The target is an N-acetyltransferase domain-containing protein from an unclassified Bosea, and the sequence here may be just one domain of it. The site combines a helical surface with a neighboring strand and loops. Our binder is a 64-residue minibinder. All the structures and binding outcomes below come from computation, and none has been measured.

Target: MEDIFEAVRVTSQQAQAAYALMAMANPGLSISDWATYLRRYEKETGQERGLIALYDRRRCIHGIFAYEVAQPLSREATLNVSELASVRLPGTVLIDALMRFANTLAGDLNLPAIALELEPSAVWAQDQVAMEQRGFALERVRMRGRTW

Starting binder: SPFEGIDPLPFLRSHLMALRLYAEERGRLEDVREIDRRFDAAEEAGASAEEVLALFERVKRRLQ

Computed backbone of the complex, before any changes:
Amino acid sequence: MEDIFEAVRVTSQQAQAAYALMAMANPGLSISDWATYLRRYEKETGQERGLIALYDRRRCIHGIFAYEVAQPLSREATLNVSELASVRLPGTVLIDALMRFANTLAGDLNLPAIALELEPSAVWAQDQVAMEQRGFALERVRMRGRTW
Amino acid sequence: SPFEGIDPLPFLRSHLMALRLYAEERGRLEDVREIDRRFDAAEEAGASAEEVLALFERVKRRLQ
């Protein structure tokens, strides 16, 4: 059962090992850049914002996510979970581990909704179907551009 | 220092896994064997997190 995964909330120190995934996904990212990002979480005292790591049985990190509680203008209170880096998420057992954690956390925080922000893949249409089968609907597309 | 308080063994294993998966996905089997060999040697030598990072960056540069 080496491919059984556990999702847990992690400290910024514990998240340092996720540099490997971050660096492979973002070739220009240095460990100093990652450490700087992680300082945002060093003094986190509440449960409304944090980091989630997906561990295998050997304690290797297969995914790293940020979460926060949000109050969208026209929607119910939501647990927002954003992918920072992962091996591959939709259509695999990794998403099931993430969802087990996210549903428990949302329940503990009395949040009726979960929103996932995931990196698109070369097989996005298949990923969308997999998420729809889990009860998700596409909510928003984020478009990135350069300033002029 | 970005290495203060890092447990080197989980750090090493995560960095090995990331490189290994990259090479495997691309069918680069000789690179997989070399990655395994280098990281096994680093683990046996008790490499620090700093030494693991240096090894990771060298291998990553060759792969990408």

Initially, the binder's first helix lies against target Ala17, Ala20, Met24, Cys60, His62 and Val87, while its third covers target Tyr19, Ala20, Ala23, Met24 and Ile31. Each mutant is built on the best design so far and compared with it.

The predicted effect of phenylalanine 11 to tyrosine plus leucine 53 to phenylalanine is detrimental. Tyr11 adds a hydrogen bond to target Gln16, and Phe53 keeps the leucine's partners, target Tyr19 and Ile31. However, the binder shifts and its Lys60 loses a hydrogen bond to the backbone of target Pro27.

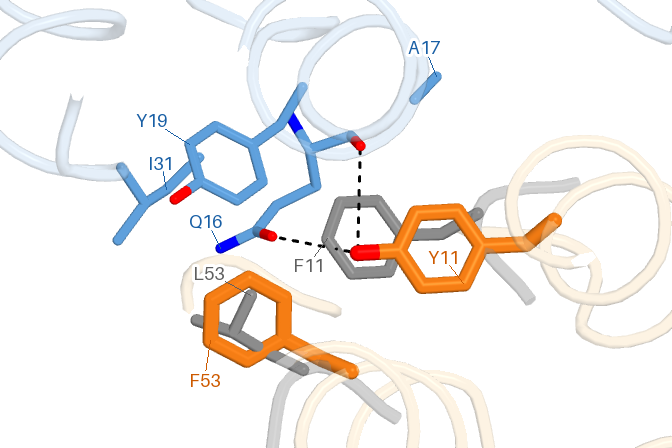
Phenylalanine 11 to tyrosine and leucine 53 to phenylalanine near target Gln16, Ala17, Tyr19 and Ile31, with old side chains gray, new ones orange and target residues blue. Here and below, any dashes link polar atoms that lie close in one sampled model; the discussion ignores those that don't recur across predictions.

Introduce phenylalanine 56 to glutamate and you get about the same predicted binding. The ring sat against target Tyr19, Ala20, Ala23 and Met24, whereas glutamate finds no lasting partner and the binder docks differently. The contacts don't explain why this costs so little, and the starting design stays.

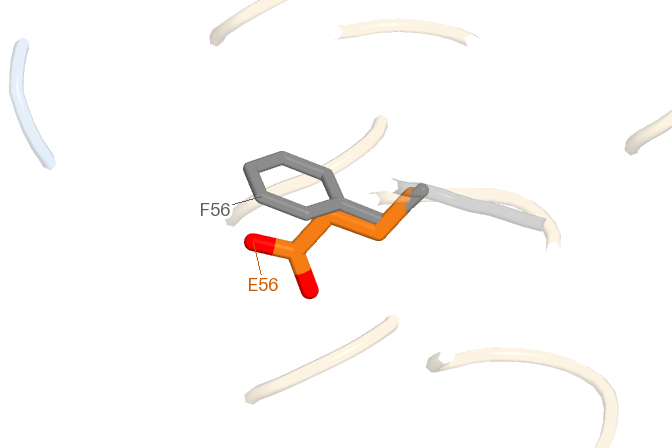
Phenylalanine 56 to glutamate, with the old binder laid onto the new pose.

For arginine 13 to isoleucine with tyrosine 22 to isoleucine, the computed verdict is much worse binding. Arg13 grazed target Arg58 and Cys60, and Tyr22 rested on target Met24. The mutant cannot be placed reliably, and either substitution could be responsible.

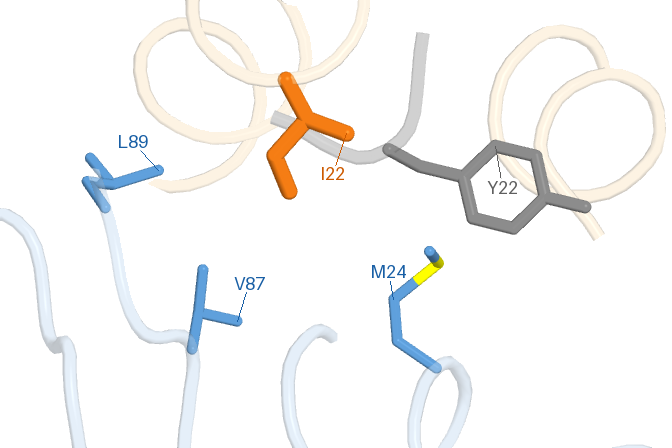
Tyrosine 22 to isoleucine near target Met24, Val87 and Leu89.

The modelled effect of serine 14 to valine with leucine 53 to lysine is strongly detrimental, leaving no trustworthy pose. Valine has no hydroxyl to continue the serine's hydrogen bond to the backbone of target Ile61, and lysine brings charge where leucine met target Tyr19 and Ile31. Both are plausible causes.

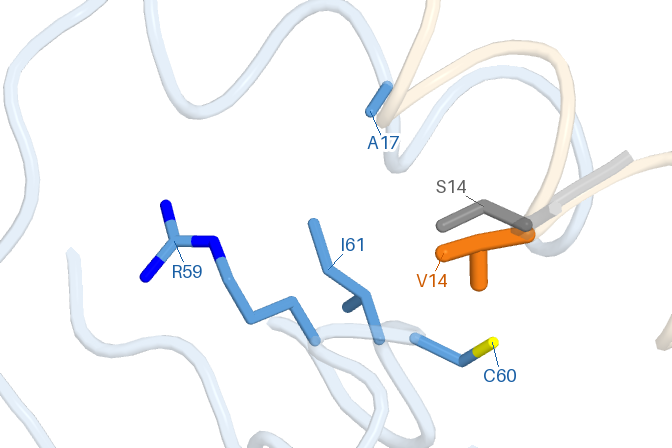
Serine 14 to valine, laid onto the earlier pose, near target Ala17, Arg59, Cys60 and Ile61.

Try phenylalanine 56 to tryptophan and predicted binding declines. The larger ring only brushes target Met24 and the binder shifts, losing its Glu57 hydrogen bond to target Tyr19 and its Lys60 packing against target Ala23 and Met24. Bulk may be the trouble, since glutamate gave up the ring's contacts at little cost.

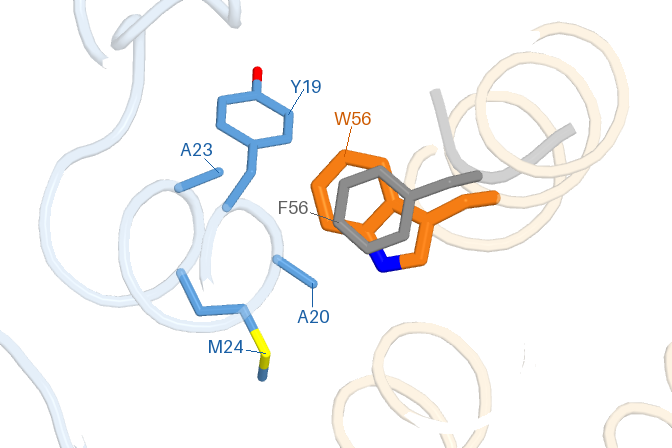
Phenylalanine 56 to tryptophan near target Tyr19, Ala20, Ala23 and Met24.

The verdict on serine 14 to tyrosine is far weaker predicted binding, with no dependable placement. This substitution comes alone, so position 14 is clearly sensitive. Tyrosine has a hydroxyl, but probably holds it too far out, on too large a ring, to bond with target Ile61 as serine did.

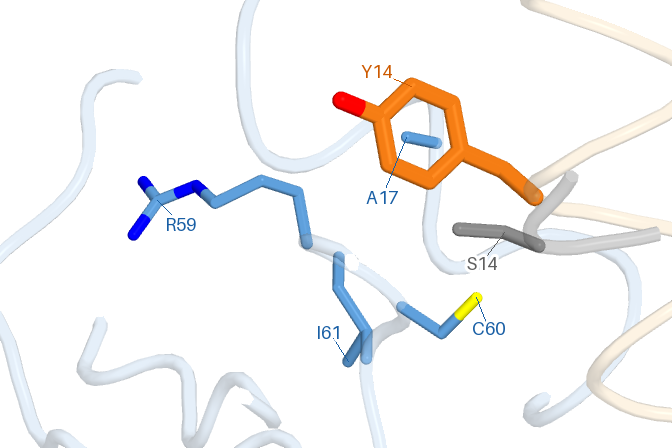
Serine 14 to tyrosine near target Ala17, Arg59, Cys60 and Ile61.

Together, proline 2 to aspartate, glycine 5 to serine and lysine 60 to leucine have a detrimental predicted effect. The binder adopts another pose, in which positions 2 and 5 have no steady partners and the backbone hydrogen bond to target Gln13 is gone. Leu60 meets target Met24, Val87 and Leu89, but cannot make the lysine's hydrogen bond to target Pro27.

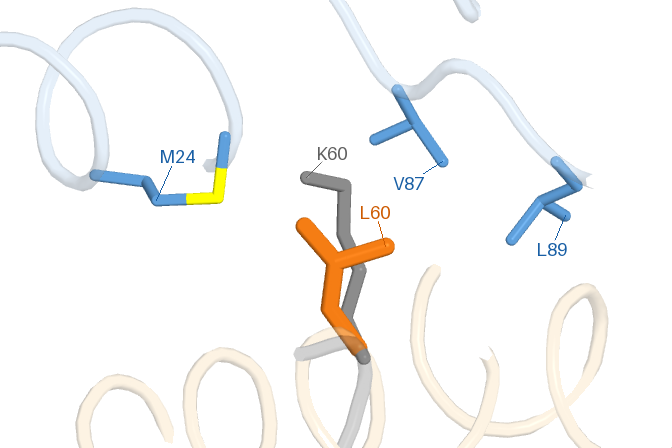
Lysine 60 to leucine near target Met24, Val87 and Leu89, with the old binder laid onto the new pose.

Introduce leucine 16 to glutamine and you get an improvement in predicted binding. Neither side chain holds a contact with the target, although binder Pro10 now rests on target Arg59. The benefit looks indirect, perhaps because a polar residue suits this spot outside the interface. This becomes the best design so far.

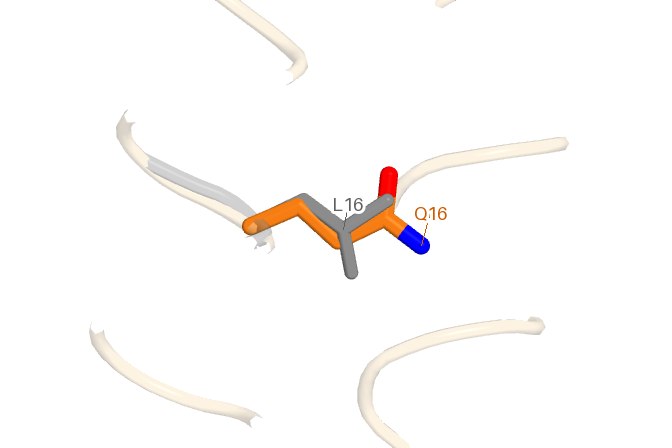
Leucine 16 to glutamine, with no target residue close enough to draw.

For isoleucine 6 to leucine, arginine 13 to lysine and lysine 60 to isoleucine, the modelled verdict is much worse binding. Lys13 sits closer against target Cys60, but Leu6 loosens the hold on target Gln16, and Ile60 keeps only target Met24, losing Ala23 and Pro27. Binder Glu57 also lets go of target Tyr19. Conservative-looking substitutions can evidently be part of a costly set.

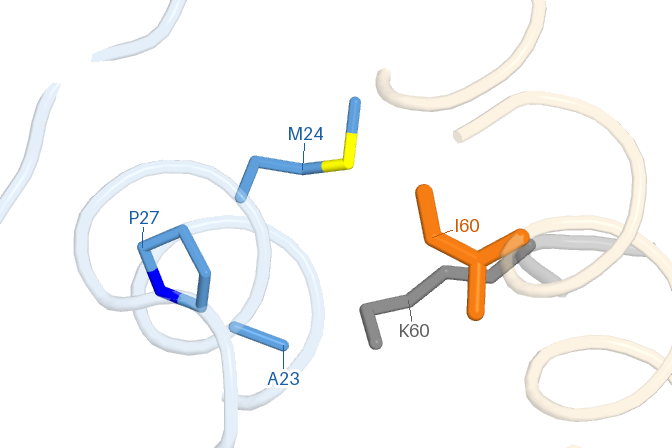
Lysine 60 to isoleucine near target Ala23, Met24 and Pro27.

The predicted effect of alanine 18 to leucine with tyrosine 22 to leucine is favorable. Leu18 reaches beyond target Ala20 to Leu21 and Met24, and Leu22 stays on that methionine. The pose shifts, bringing binder Pro2 and Phe11 onto target Ile31. Broader hydrophobic coverage may explain the gain, and both substitutions carry forward.

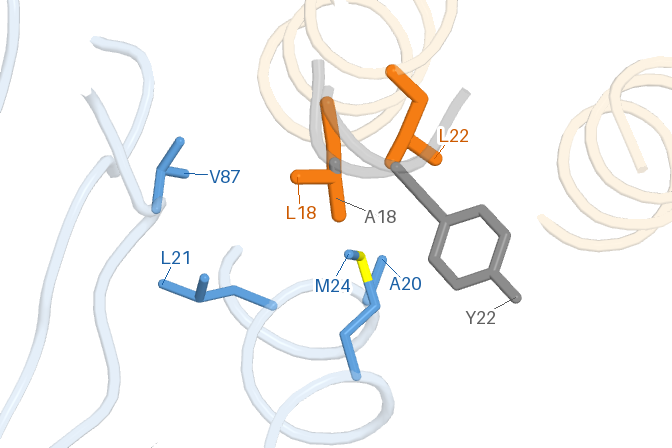
Alanine 18 to leucine and tyrosine 22 to leucine near target Ala20, Leu21, Met24 and Val87.

Make leucine 21 to alanine and computed binding declines. The leucine lay against target Val87, which a methyl group hardly reaches. The binder also shifts, and its Pro2 leaves target Ile31 and Ser32, so the cost may come from repositioning as much as from lost packing.

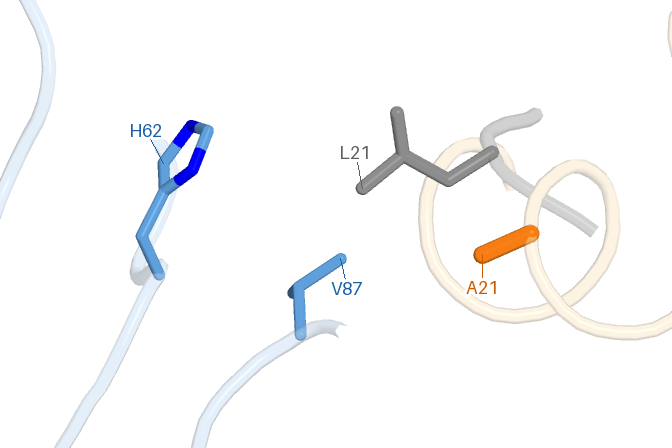
Leucine 21 to alanine near target His62 and Val87.

The verdict on phenylalanine 3 to glutamine, glutamate 4 to phenylalanine and leucine 22 to asparagine is a large predicted loss. Phe4 takes over target Ile31 from position 3, but binder Pro2 loses that contact. Polar Asn22 only skims target Met24, whose greasy side chain probably suits leucine better.

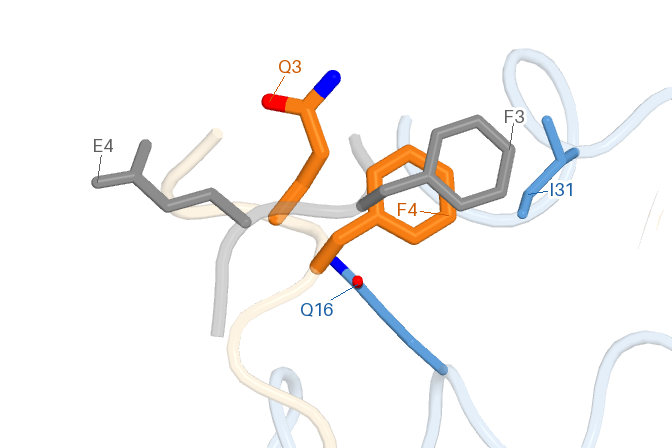
Glutamate 4 to phenylalanine and phenylalanine 3 to glutamine near target Gln16 and Ile31, with the old binder laid onto the new pose.

The computed effect of glutamate 4 to leucine, isoleucine 6 to tyrosine and phenylalanine 56 to isoleucine is severely detrimental. Positions 4 and 6 lay by target Gln16, and Phe56 on target Ala20. Tyrosine might crowd the loop, but without a credible pose the cause stays open.

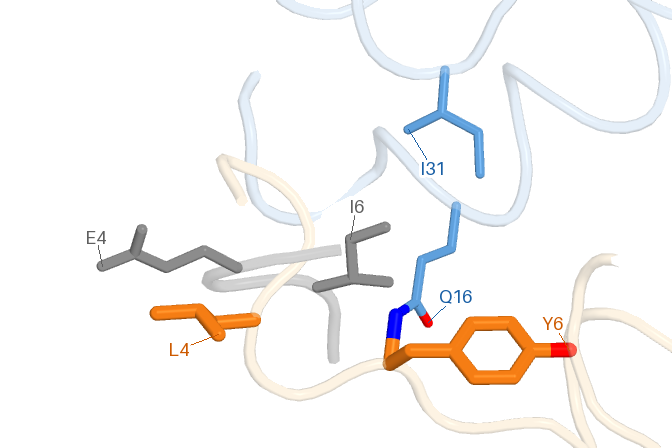
Isoleucine 6 to tyrosine and glutamate 4 to leucine near target Gln16 and Ile31.

Introduce arginine 13 to tyrosine, leucine 18 to alanine and leucine 21 to glycine, and predicted binding improves. Where arginine just grazed target Cys60, the flat ring lies against both Arg58 and Cys60. Ala18 still meets target Ala20 and Met24, while Gly21 only lightly touches the target's Val87 loop. The ring is a tempting explanation, especially as trimming position 21 alone hurt, but nothing isolates it. All three are kept.

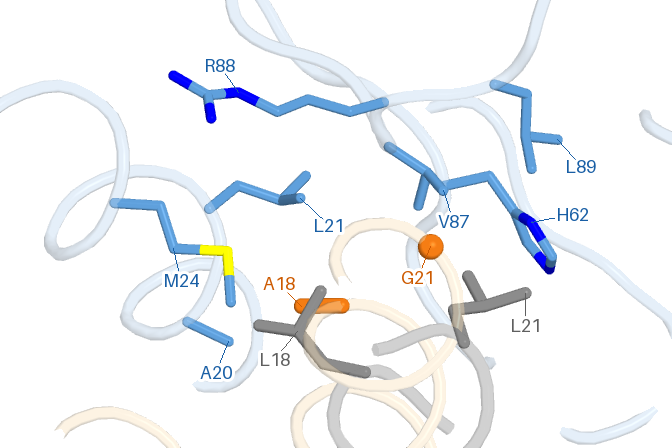
Leucine 18 to alanine and leucine 21 to glycine near target Ala20, Leu21, Met24, His62 and Val87.

For methionine 17 to histidine with leucine 22 to tyrosine, the predicted verdict is steady binding. His17 keeps target Cys60, His62 and Val87 and adds a hydrogen bond to His62, while Tyr22 stays on target Met24. Losses elsewhere, including binder Phe3 leaving target Ile31, may offset the new bond. Neither substitution is adopted.

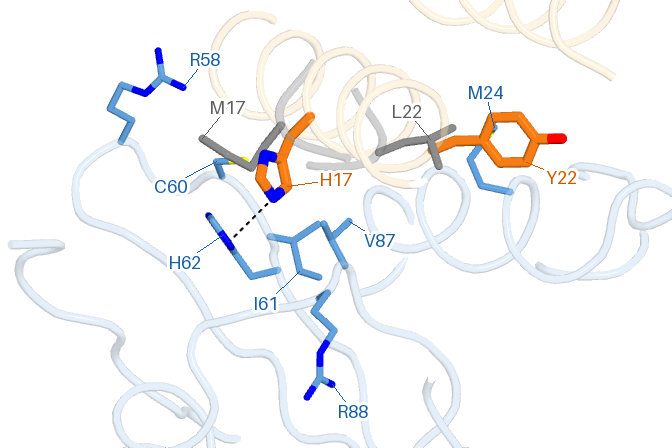
Methionine 17 to histidine and leucine 22 to tyrosine near target Met24, Cys60, His62 and Val87.

The predicted effect of serine 14 to lysine with leucine 22 to aspartate is strongly detrimental, and no convincing complex forms. A long, charged residue replaces the small partner of target Ala17 and Ile61, and an acid replaces the leucine on target Met24. Either could be a poor fit.

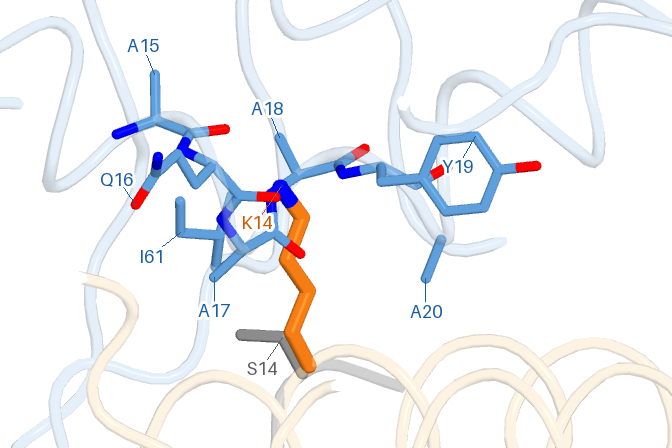
Serine 14 to lysine, laid onto the earlier pose, near target Gln16, Ala17, Ala20 and Ile61.

Put in phenylalanine 11 to valine with leucine 19 to aspartate and modelled binding falls sharply, leaving the pose uncertain. Valine is probably too short to span target Gln16, Ala17 and Ile31 as the ring did, and aspartate puts charge where leucine touched target Met24.

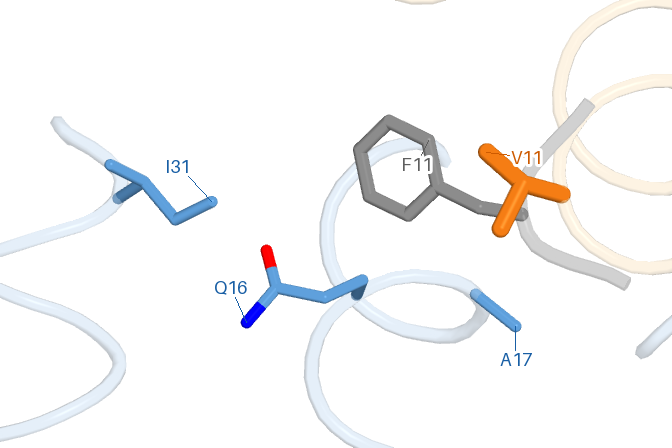
Phenylalanine 11 to valine near target Gln16, Ala17 and Ile31.

The verdict on isoleucine 6 to valine with serine 14 to threonine is improved predicted binding. Val6 stays on target Gln16, which gains a hydrogen bond from the binder's Pro2 backbone. Thr14 preserves the bond to the backbone of target Ile61 and now packs against that residue too, plausibly through its extra methyl. The pair shares the credit and is kept.

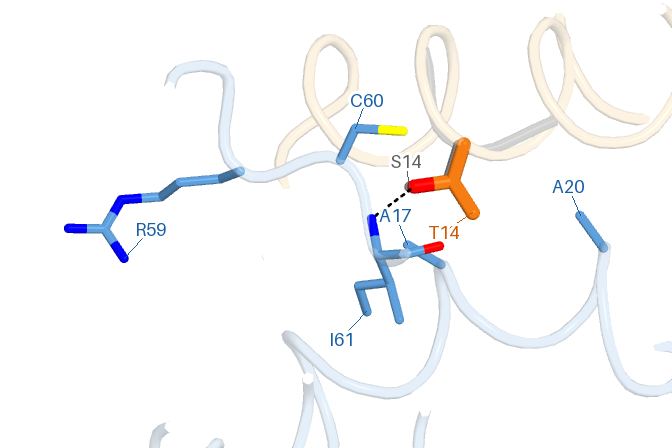
Serine 14 to threonine near target Ala17, Ala20, Arg59, Cys60 and Ile61.

That mutant is the best overall, with a confidently modelled interface and far better predicted binding than the start. It carries Val6, Tyr13, Thr14, Gln16, Gly21 and Leu22.

Final binder: SPFEGVDPLPFLYTHQMALRGLAEERGRLEDVREIDRRFDAAEEAGASAEEVLALFERVKRRLQ

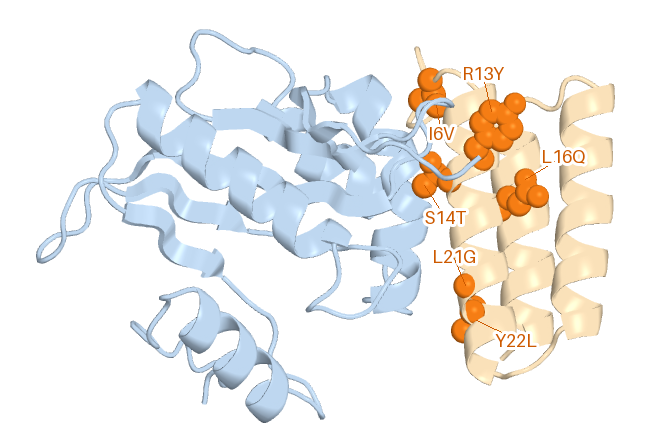
The final complex, with the target pale blue, the binder pale orange and side chains that differ from the start as orange spheres.

So what does this target want? The predictions favor a small hydroxyl side chain at binder position 14, bonding to the backbone of target Ile61. Around it, they favor rings at position 13, against target Arg58 and Cys60, and at position 11, across target Gln16, Ala17 and Ile31. Position 17 appears to accept methionine or histidine, position 6 a compact aliphatic residue, and position 16 glutamine over leucine. Target Met24 seems best met by nonpolar surface from positions 18 and 22. The favored third helix retains Leu53, Phe56, Glu57 and Lys60.

The predictions argue against tyrosine at binder position 14, tryptophan at 56, and alanine at 21 on its own. More tentatively, since these came in combinations, avoid valine or lysine at 14, aspartate at 19 or 22, asparagine at 22, a shortened side chain at 11, and aliphatic replacements for Lys60.